# A nanobody at the helix and strand surface of an acylphosphatase

The starting design is a nanobody (VHH) that sits against a helix and the neighbouring strands of an acylphosphatase from Oenococcus. All structures here are models, and all effects on binding are computed estimates that no experiment has tested.

Target sequence: MSLSKKIKDLLHNQPPKTENQDDPAAAISGDGLVRFHLLFSGRVQQVGFRYEAQQLAITLKLTGWVKNLFNGQVEMEIQGQPEKIESLINQLSTVGWIRIDRVERQQLPVDRQEKQFIVTG

Starting nanobody, numbered sequentially rather than by an antibody scheme: QVQLVESGGGSVQAGGSLRLSCAASGSISDYFRWAWFRQAPGKGREGVAVIFAAGIYADAVKGRFTISQDNAKNTLYLQMNSLKPEDTAMYYCAAKKYGSRGGSRFSPEGYDYWGQGTQVTVSS

Folding the sequences together gives this model.
Amino acid sequence: MSLSKKIKDLLHNQPPKTENQDDPAAAISGDGLVRFHLLFSGRVQQVGFRYEAQQLAITLKLTGWVKNLFNGQVEMEIQGQPEKIESLINQLSTVGWIRIDRVERQQLPVDRQEKQFIVTG
Amino acid sequence: QVQLVESGGGSVQAGGSLRLSCAASGSISDYFRWAWFRQAPGKGREGVAVIFAAGIYADAVKGRFTISQDNAKNTLYLQMNSLKPEDTAMYYCAAKKYGSRGGSRFSPEGYDYWGQGTQVTVSS
Repeated sequence: MSLSKKIKDLLHNQPPKTENQDDPAAAISGDGLVRFHLLFSGRVQQVGFRYEAQQLAITLKLTGWVKNLFNGQVEMEIQGQPEKIESLINQLSTVGWIRIDRVERQQLPVDRQEKQFIVTG
Repeated sequence: QVQLVESGGGSVQAGGSLRLSCAASGSISDYFRWAWFRQAPGKGREGVAVIFAAGIYADAVKGRFTISQDNAKNTLYLQMNSLKPEDTAMYYCAAKKYGSRGGSRFSPEGYDYWGQGTQVTVSS
């Protein structure tokens, strides 16, 4: 069996694994941490978003960073327990002046050295 | 508005596996949370698996079911292994909008959009 056929068989019709480890670099953490890159669209600038995100992150023990983009989006990397990340985004979406219309999400590898959540721009 | 279409249901013997799919007509990024629910005959609709950052599961299916999504295909999945007759139900895909009213993640009131369902039947 040639190497290319073996690779094709591995990629073709492989059932999804029952494990949560489809992307070992991005999905695996021994302490239950996950990290995401997020792009927020909506009424998310000039409405206190970054300040609220930092305060929520402190309370929820999440680490990462948040900044405004020139195109009107807010960019964030956020890391911690999955349920706490969900809680942060849910609570942001209910802050009176903030309107979140869309969040593009990409899982990233965990940064185990990160200790705080900062506003970077 | 998203439209949700489930597929992959069918009949299987106990111990078997099925993979459900939910095709979404819009972008998955437009919605805060996605879930699978099920409804057995004579019972209410109950939450099975929920995904936002990671999968969260009802106790009855932990270790046997896996929720996942493919954002490029706008498709949500439920891999169901070690199926039991108690898993027999109509399975529904559901989505929650950002900023919509609360509701628990395993309660039907927490979701704004629903598919028509796909039947799963597990025989002894």

Along the target's strand, binder Ser29 pairs backbones with Val103, binder Asp30 forms a salt bridge with Arg102, and binder Tyr98 lies alongside. On the helix, binder Phe32 and Phe52 rest against Glu86 and Ile89, while binder Arg33 and Arg105 pair with the charge of Glu86. The target has an Arg105 of its own.

Each mutation is made in the binder, starting from the best design so far, called the incumbent.

## Tyr98→Trp

Tyr98, in CDR3, lies against target Ile89, Ile100, Arg102 and Val103. Tryptophan here is predicted to disfavor binding. No reliable pose emerges, though the double ring may be too bulky for the site.

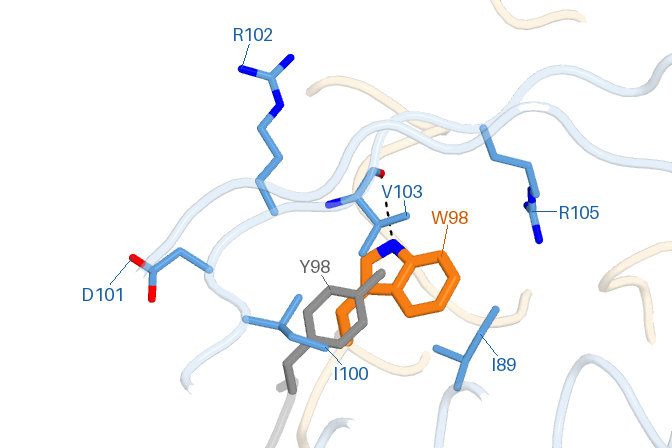
Tyr98→Trp, with the old side chain gray, the new one orange, and target residues including Ile89, Ile100, Arg102 and Val103 blue. In every panel, a dashed line is a polar contact in that particular model; only those that persist from model to model count as bonds in the text.

## Phe52→Leu

Phe52, in CDR2, contacts target Ile85, Glu86, Ile89 and Arg105, and its backbone hydrogen bonds to that arginine. The leucine variant has far lower predicted affinity than the incumbent. Its placement is uncertain, so contacts cannot explain the loss; leucine's particular shape may fit poorly.

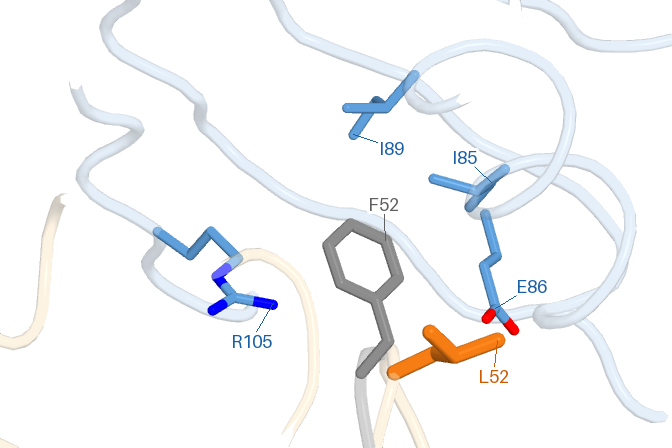
Phe52→Leu, laid onto the earlier pose, with target Ile85, Glu86, Ile89 and Arg105.

## Tyr98→Leu

Leucine replaces the ring that covers target Ile89, Ile100, Arg102 and Val103. Modelled binding is greatly diminished, and the complex has no dependable arrangement. Hydrophobicity alone seems insufficient here, perhaps because a branched chain lacks the flat face of a ring.

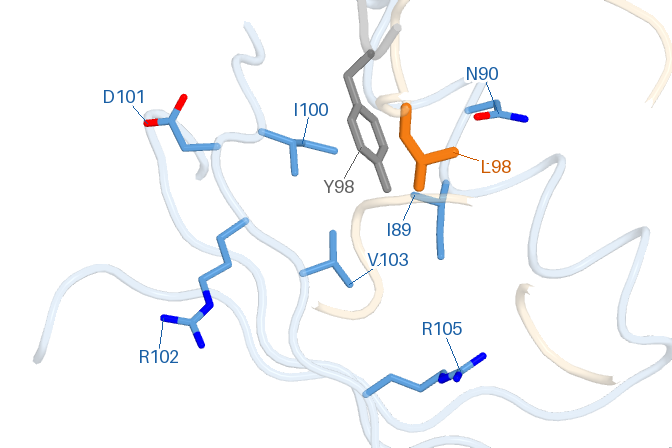
Tyr98→Leu beside target Ile89, Ile100, Arg102 and Val103.

## Arg105→His

Binder Arg105, in CDR3, forms a salt bridge with target Glu86. The predicted affinity of the histidine variant comes out far behind the incumbent's. The binder finds no clear position, and a shorter, mostly uncharged side chain probably cannot sustain the ion pair.

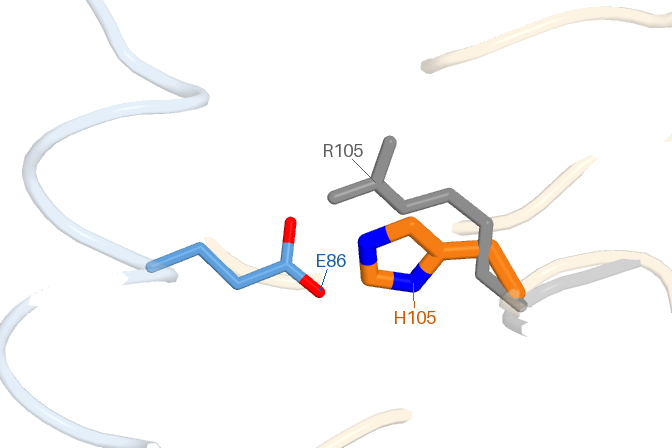
Binder Arg105→His, laid onto the earlier pose, with target Glu86.

## Ala53→Ile

Ala53, in CDR2, touches target Phe36 and Pro82. With isoleucine in place, the target is predicted to be engaged better than by the incumbent, and the mutation is carried forward.

Ile53 keeps those contacts and reaches target Ile85, which binder Phe52 gives up. Binder Tyr98 also gains target Asp101. The larger aliphatic group likely fills a nonpolar patch between helix and strand that a methyl only partly covers.

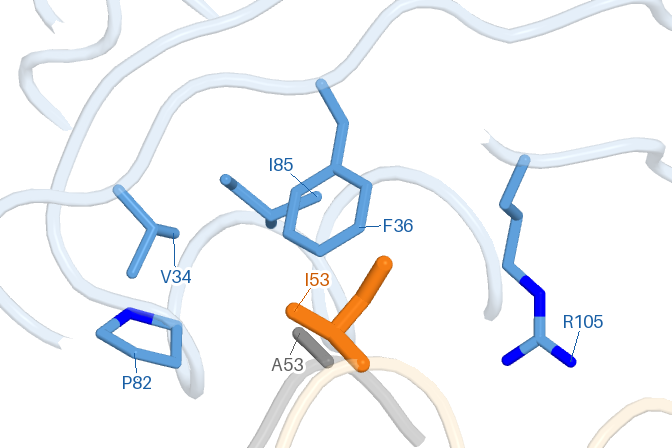
Ala53→Ile among target Val34, Phe36, Pro82, Ile85 and Arg105.

## Arg105→Tyr

Tyrosine replaces the CDR3 arginine that pairs with target Glu86. The mutation strongly disfavors binding in the model.

Tyr105 leans on Glu86 and hydrogen bonds to it. Elsewhere, binder Ile67 gains a backbone bond with target Ala25, and binder Tyr98 loses touch with target Ser93. As with histidine, a neutral donor appears a poor substitute for a positive charge.

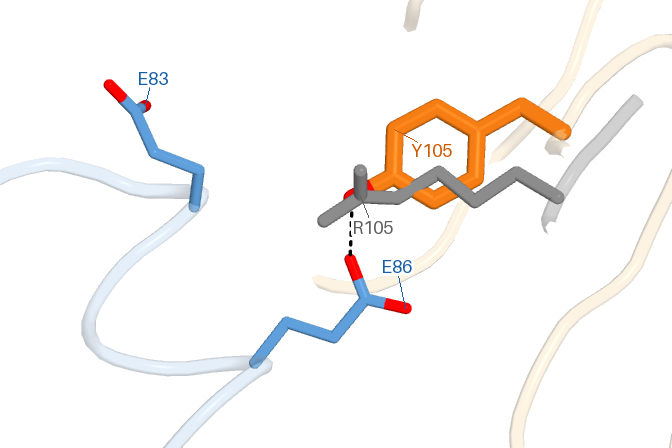
Binder Arg105→Tyr near target Glu83 and Glu86.

## Tyr98→Phe

In the incumbent, Tyr98 contacts target Ser93 and the stretch from Ile100 to Val103. The phenylalanine variant, which lacks only the hydroxyl, has higher predicted affinity and becomes the incumbent, retaining Ile53.

The ring keeps the same partners. Binder Phe52 regains target Ile85, binder Lys73 forms a salt bridge with target Glu19, and binder Ile53 leaves target Pro82. The local contacts do not explain the gain, but phenylalanine may supply the right shape without the cost of partly burying a hydroxyl.

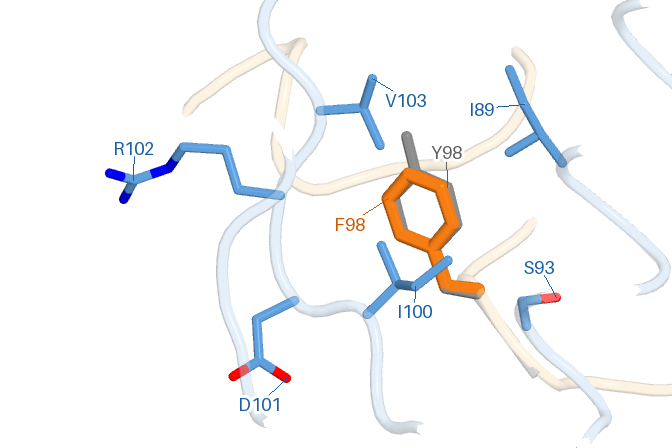
Tyr98→Phe with target Ser93, Ile100, Asp101, Arg102 and Val103.

## Lys96→Pro

Lys96, in CDR3, only grazes target Asn90. In the proline mutant, computed binding is sharply diminished, with no trustworthy pose. So slight a contact hardly explains the loss. More likely proline, which restricts the backbone and removes its amide hydrogen, distorts the base of the loop.

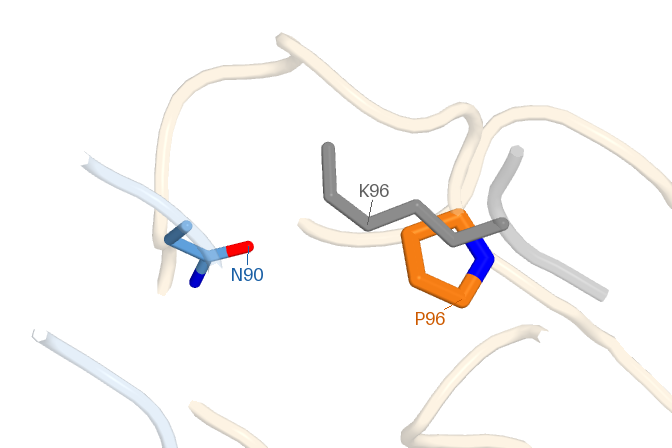
Lys96→Pro beside target Asn90.

## Tyr57→Glu

Tyr57, in CDR2, makes no persistent contact with the target. The glutamate variant comes out behind the incumbent in predicted affinity.

Glu57 has no lasting partner either, but binder Phe52 loses target Ile85, and the bridge from binder Lys73 to target Glu19 disappears. The effect seems indirect, possibly through altered support for CDR2 or the added negative charge.

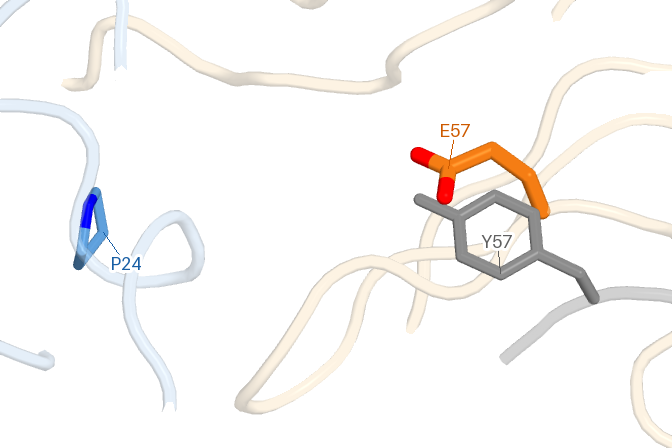
Tyr57→Glu with target Pro24.

## Phe98→Gln

Phe98 spans target Ser93 and Ile100 through Val103. With glutamine in place, the modelled target is engaged far worse than by the incumbent.

The binder adopts a different pose, in which Gln98 touches target Arg102 and hydrogen bonds to the backbone of Val103. That polar bond apparently cannot repay the loss of broad aromatic packing.

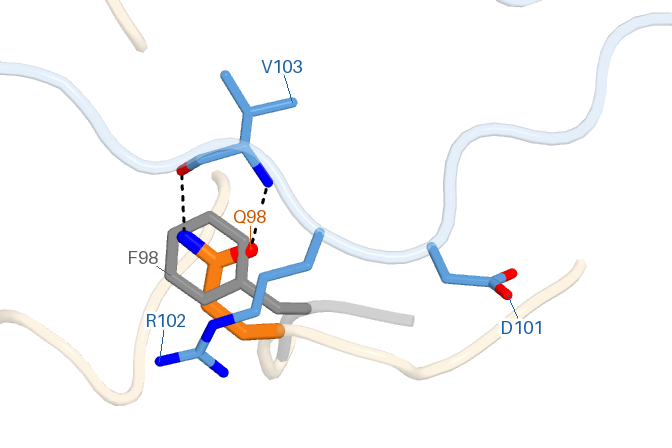
Phe98→Gln, with the old binder laid onto the new pose, beside target Asp101, Arg102 and Val103.

## Phe52→Val

Phe52 now rests on target Ile85, Glu86 and Ile89, with its backbone bonded to target Arg105. Valine here is predicted to favor binding, and it joins Ile53 and Phe98 in the incumbent.

Val52 keeps the Glu86 contact and the backbone bond. Binder Ile53 gains target Ile89, while binder Lys73 loses its bridge to target Glu19. A compact, β-branched residue may steady the backbone and leave its neighbour room. Leucine branches farther out, but it was tried before Ile53 and Phe98 were present, so the contrast could reflect shape or context.

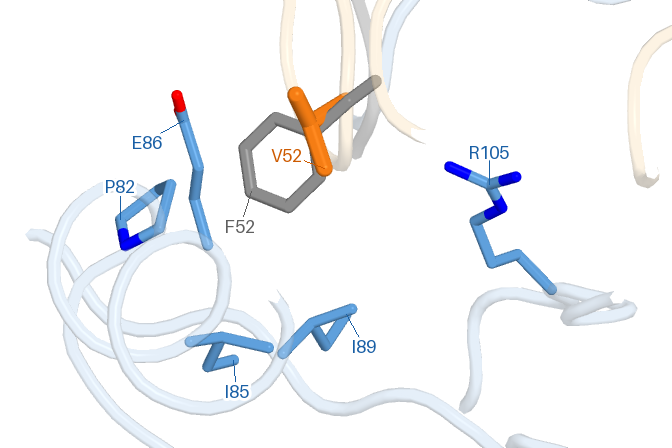
Phe52→Val among target Pro82, Ile85, Glu86, Ile89 and Arg105.

## Phe32→Trp

Phe32, in CDR1, sits on target Glu86, Ile89 and Asn90, and its backbone bonds to target Arg105. The tryptophan variant has much lower computed affinity than the incumbent.

The pose shifts. Trp32 keeps Ile89 and the backbone bond but trades Glu86 and Asn90 for target Val103. Binder Ser29 loses its pairing with Val103, and binder Ile53 leaves target Ile89 and Arg105, although binder Asn71 gains a bond to that arginine's backbone. The larger ring seems to push the interface out of register.

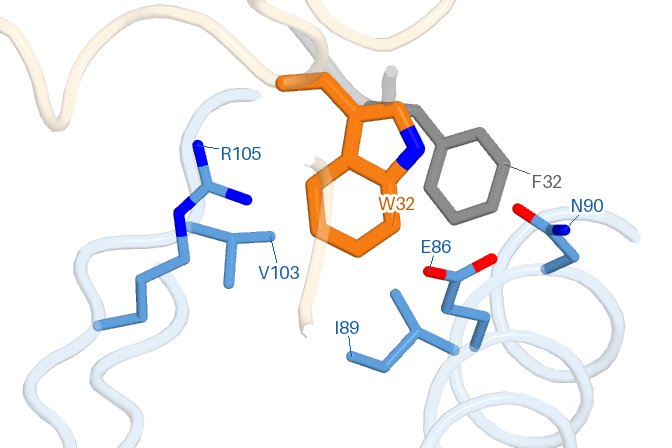
Phe32→Trp with target Glu86, Ile89, Asn90, Val103 and Arg105.

## Arg33→Tyr

Arg33, in CDR1, makes a salt bridge to target Glu86. In the tyrosine mutant, predicted binding is severely diminished. The model settles on no convincing complex, and loss of the charge facing Glu86 is a plausible cause.

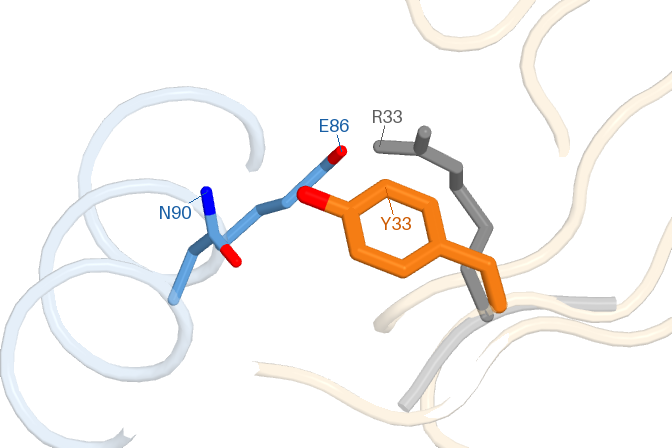
Arg33→Tyr, laid onto the earlier pose, with target Glu86 and Asn90.

## Gly99→Leu

Gly99, in CDR3, hydrogen bonds through its backbone to target Ser93. The expected affinity of the leucine variant falls far behind the incumbent's, and its pose is unresolved. A side chain here may crowd the helix or prevent a backbone turn that glycine allows.

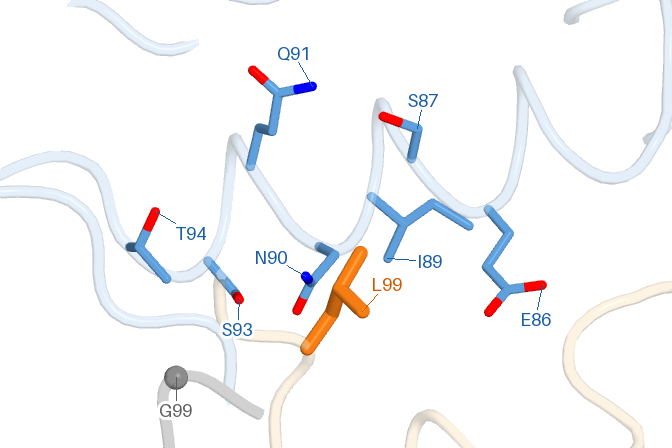
Gly99→Leu, laid onto the earlier pose, near target Ile89, Asn90, Ser93 and Thr94.

## Arg33→Asn

Asparagine puts a short, neutral amide where Arg33 reaches target Glu86. The target is predicted to be engaged far worse than by the incumbent, with no well-defined pose. Together with tyrosine, this suggests that hydrogen bonding capacity cannot replace arginine's combination of charge and reach.

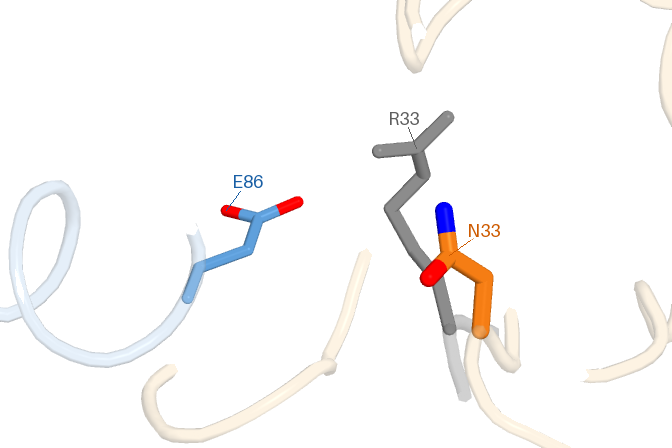
Arg33→Asn with target Glu86.

## Ser27→Asn

Ser27, in CDR1, just brushes target Arg102. Asparagine has a roughly neutral influence on predicted binding, and the incumbent keeps serine. Asn27 lies more fully against Arg102, but a polar contact at the rim probably offers little that water does not.

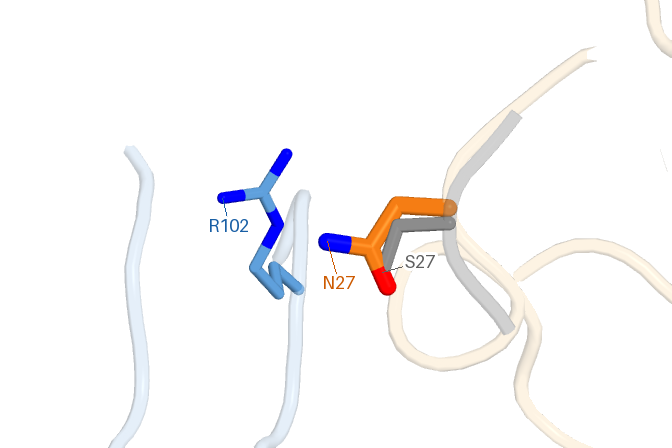
Ser27→Asn beside target Arg102.

## Gly99→Ala

Alanine adds a methyl group where the binder's backbone bonds to target Ser93. The variant's predicted affinity is far lower than the incumbent's.

Ala99 touches Ser93 without the hydrogen bond, and the pose shifts. Binder Val52 gains target Ile89, and the backbones of binder Ile53 and Ala54 bond to target Glu86. Along the strand, however, binder Ser29 loses target Val103 and Glu104, and binder Tyr31 loses its backbone bond to target Arg105. As with leucine, the close approach to the helix seems to leave no room for a side chain.

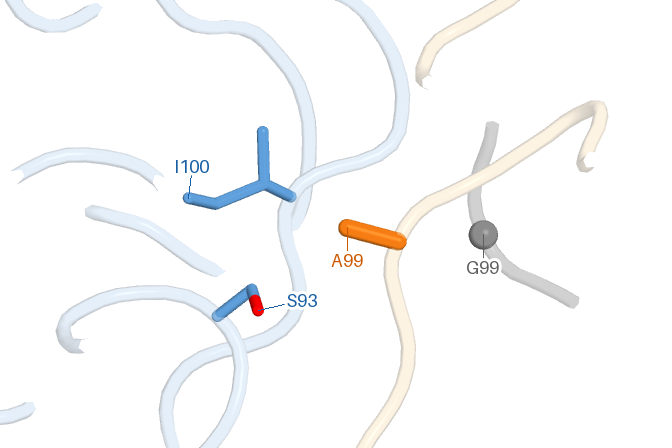
Gly99→Ala, with the old binder laid onto the new pose, near target Ser93 and Ile100.

## The design with Phe52→Val, Ala53→Ile and Tyr98→Phe

The best design overall carries these three mutations. It is predicted to bind far better than the starting nanobody, and its interface is modelled with confidence. Beyond the loops, its framework meets a target loop: binder Arg19 and Tyr77 contact Asp22, binder Gln69 pairs backbones with Asp23, and binder Ser68 touches Pro24.

Final sequence: QVQLVESGGGSVQAGGSLRLSCAASGSISDYFRWAWFRQAPGKGREGVAVIVIAGIYADAVKGRFTISQDNAKNTLYLQMNSLKPEDTAMYYCAAKKFGSRGGSRFSPEGYDYWGQGTQVTVSS

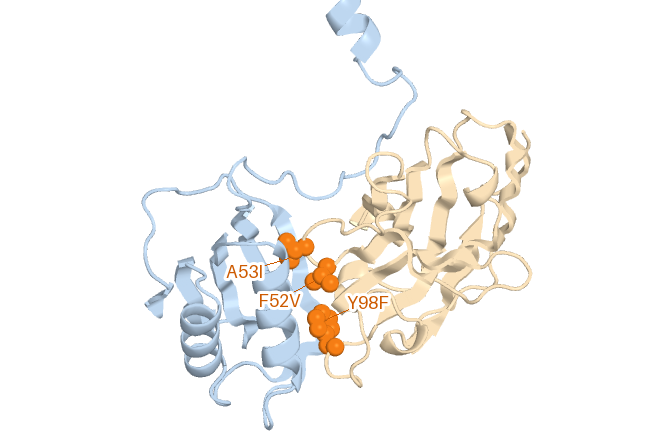
The whole final complex, with the target pale blue, the binder pale orange, and the side chains that differ from the start as orange spheres.

## What this target wants from a binder

The predictions favor positive charge facing target Glu86, supplied by arginines at binder positions 33 and 105. Every replacement tried at either position is very costly, even one that keeps a hydrogen bond.

They also favor carefully sized nonpolar groups. Phenylalanine suits binder position 98, against the target strand from Ile100 to Val103, and position 32, against the helix. In CDR2, the preferred pair is a compact valine at 52 and an isoleucine at 53 that reaches target Phe36, Ile85 and Ile89.

Backbone bonds appear to hold these groups in register, so the models favor keeping binder Gly99 against target Ser93 and binder Ser29 paired with target Val103. The binder changes they argue against are tryptophan at 32 or 98, a nonaromatic residue at 98, a side chain at 99, proline at 96, glutamate at 57 and, at least in the starting context, leucine at 52.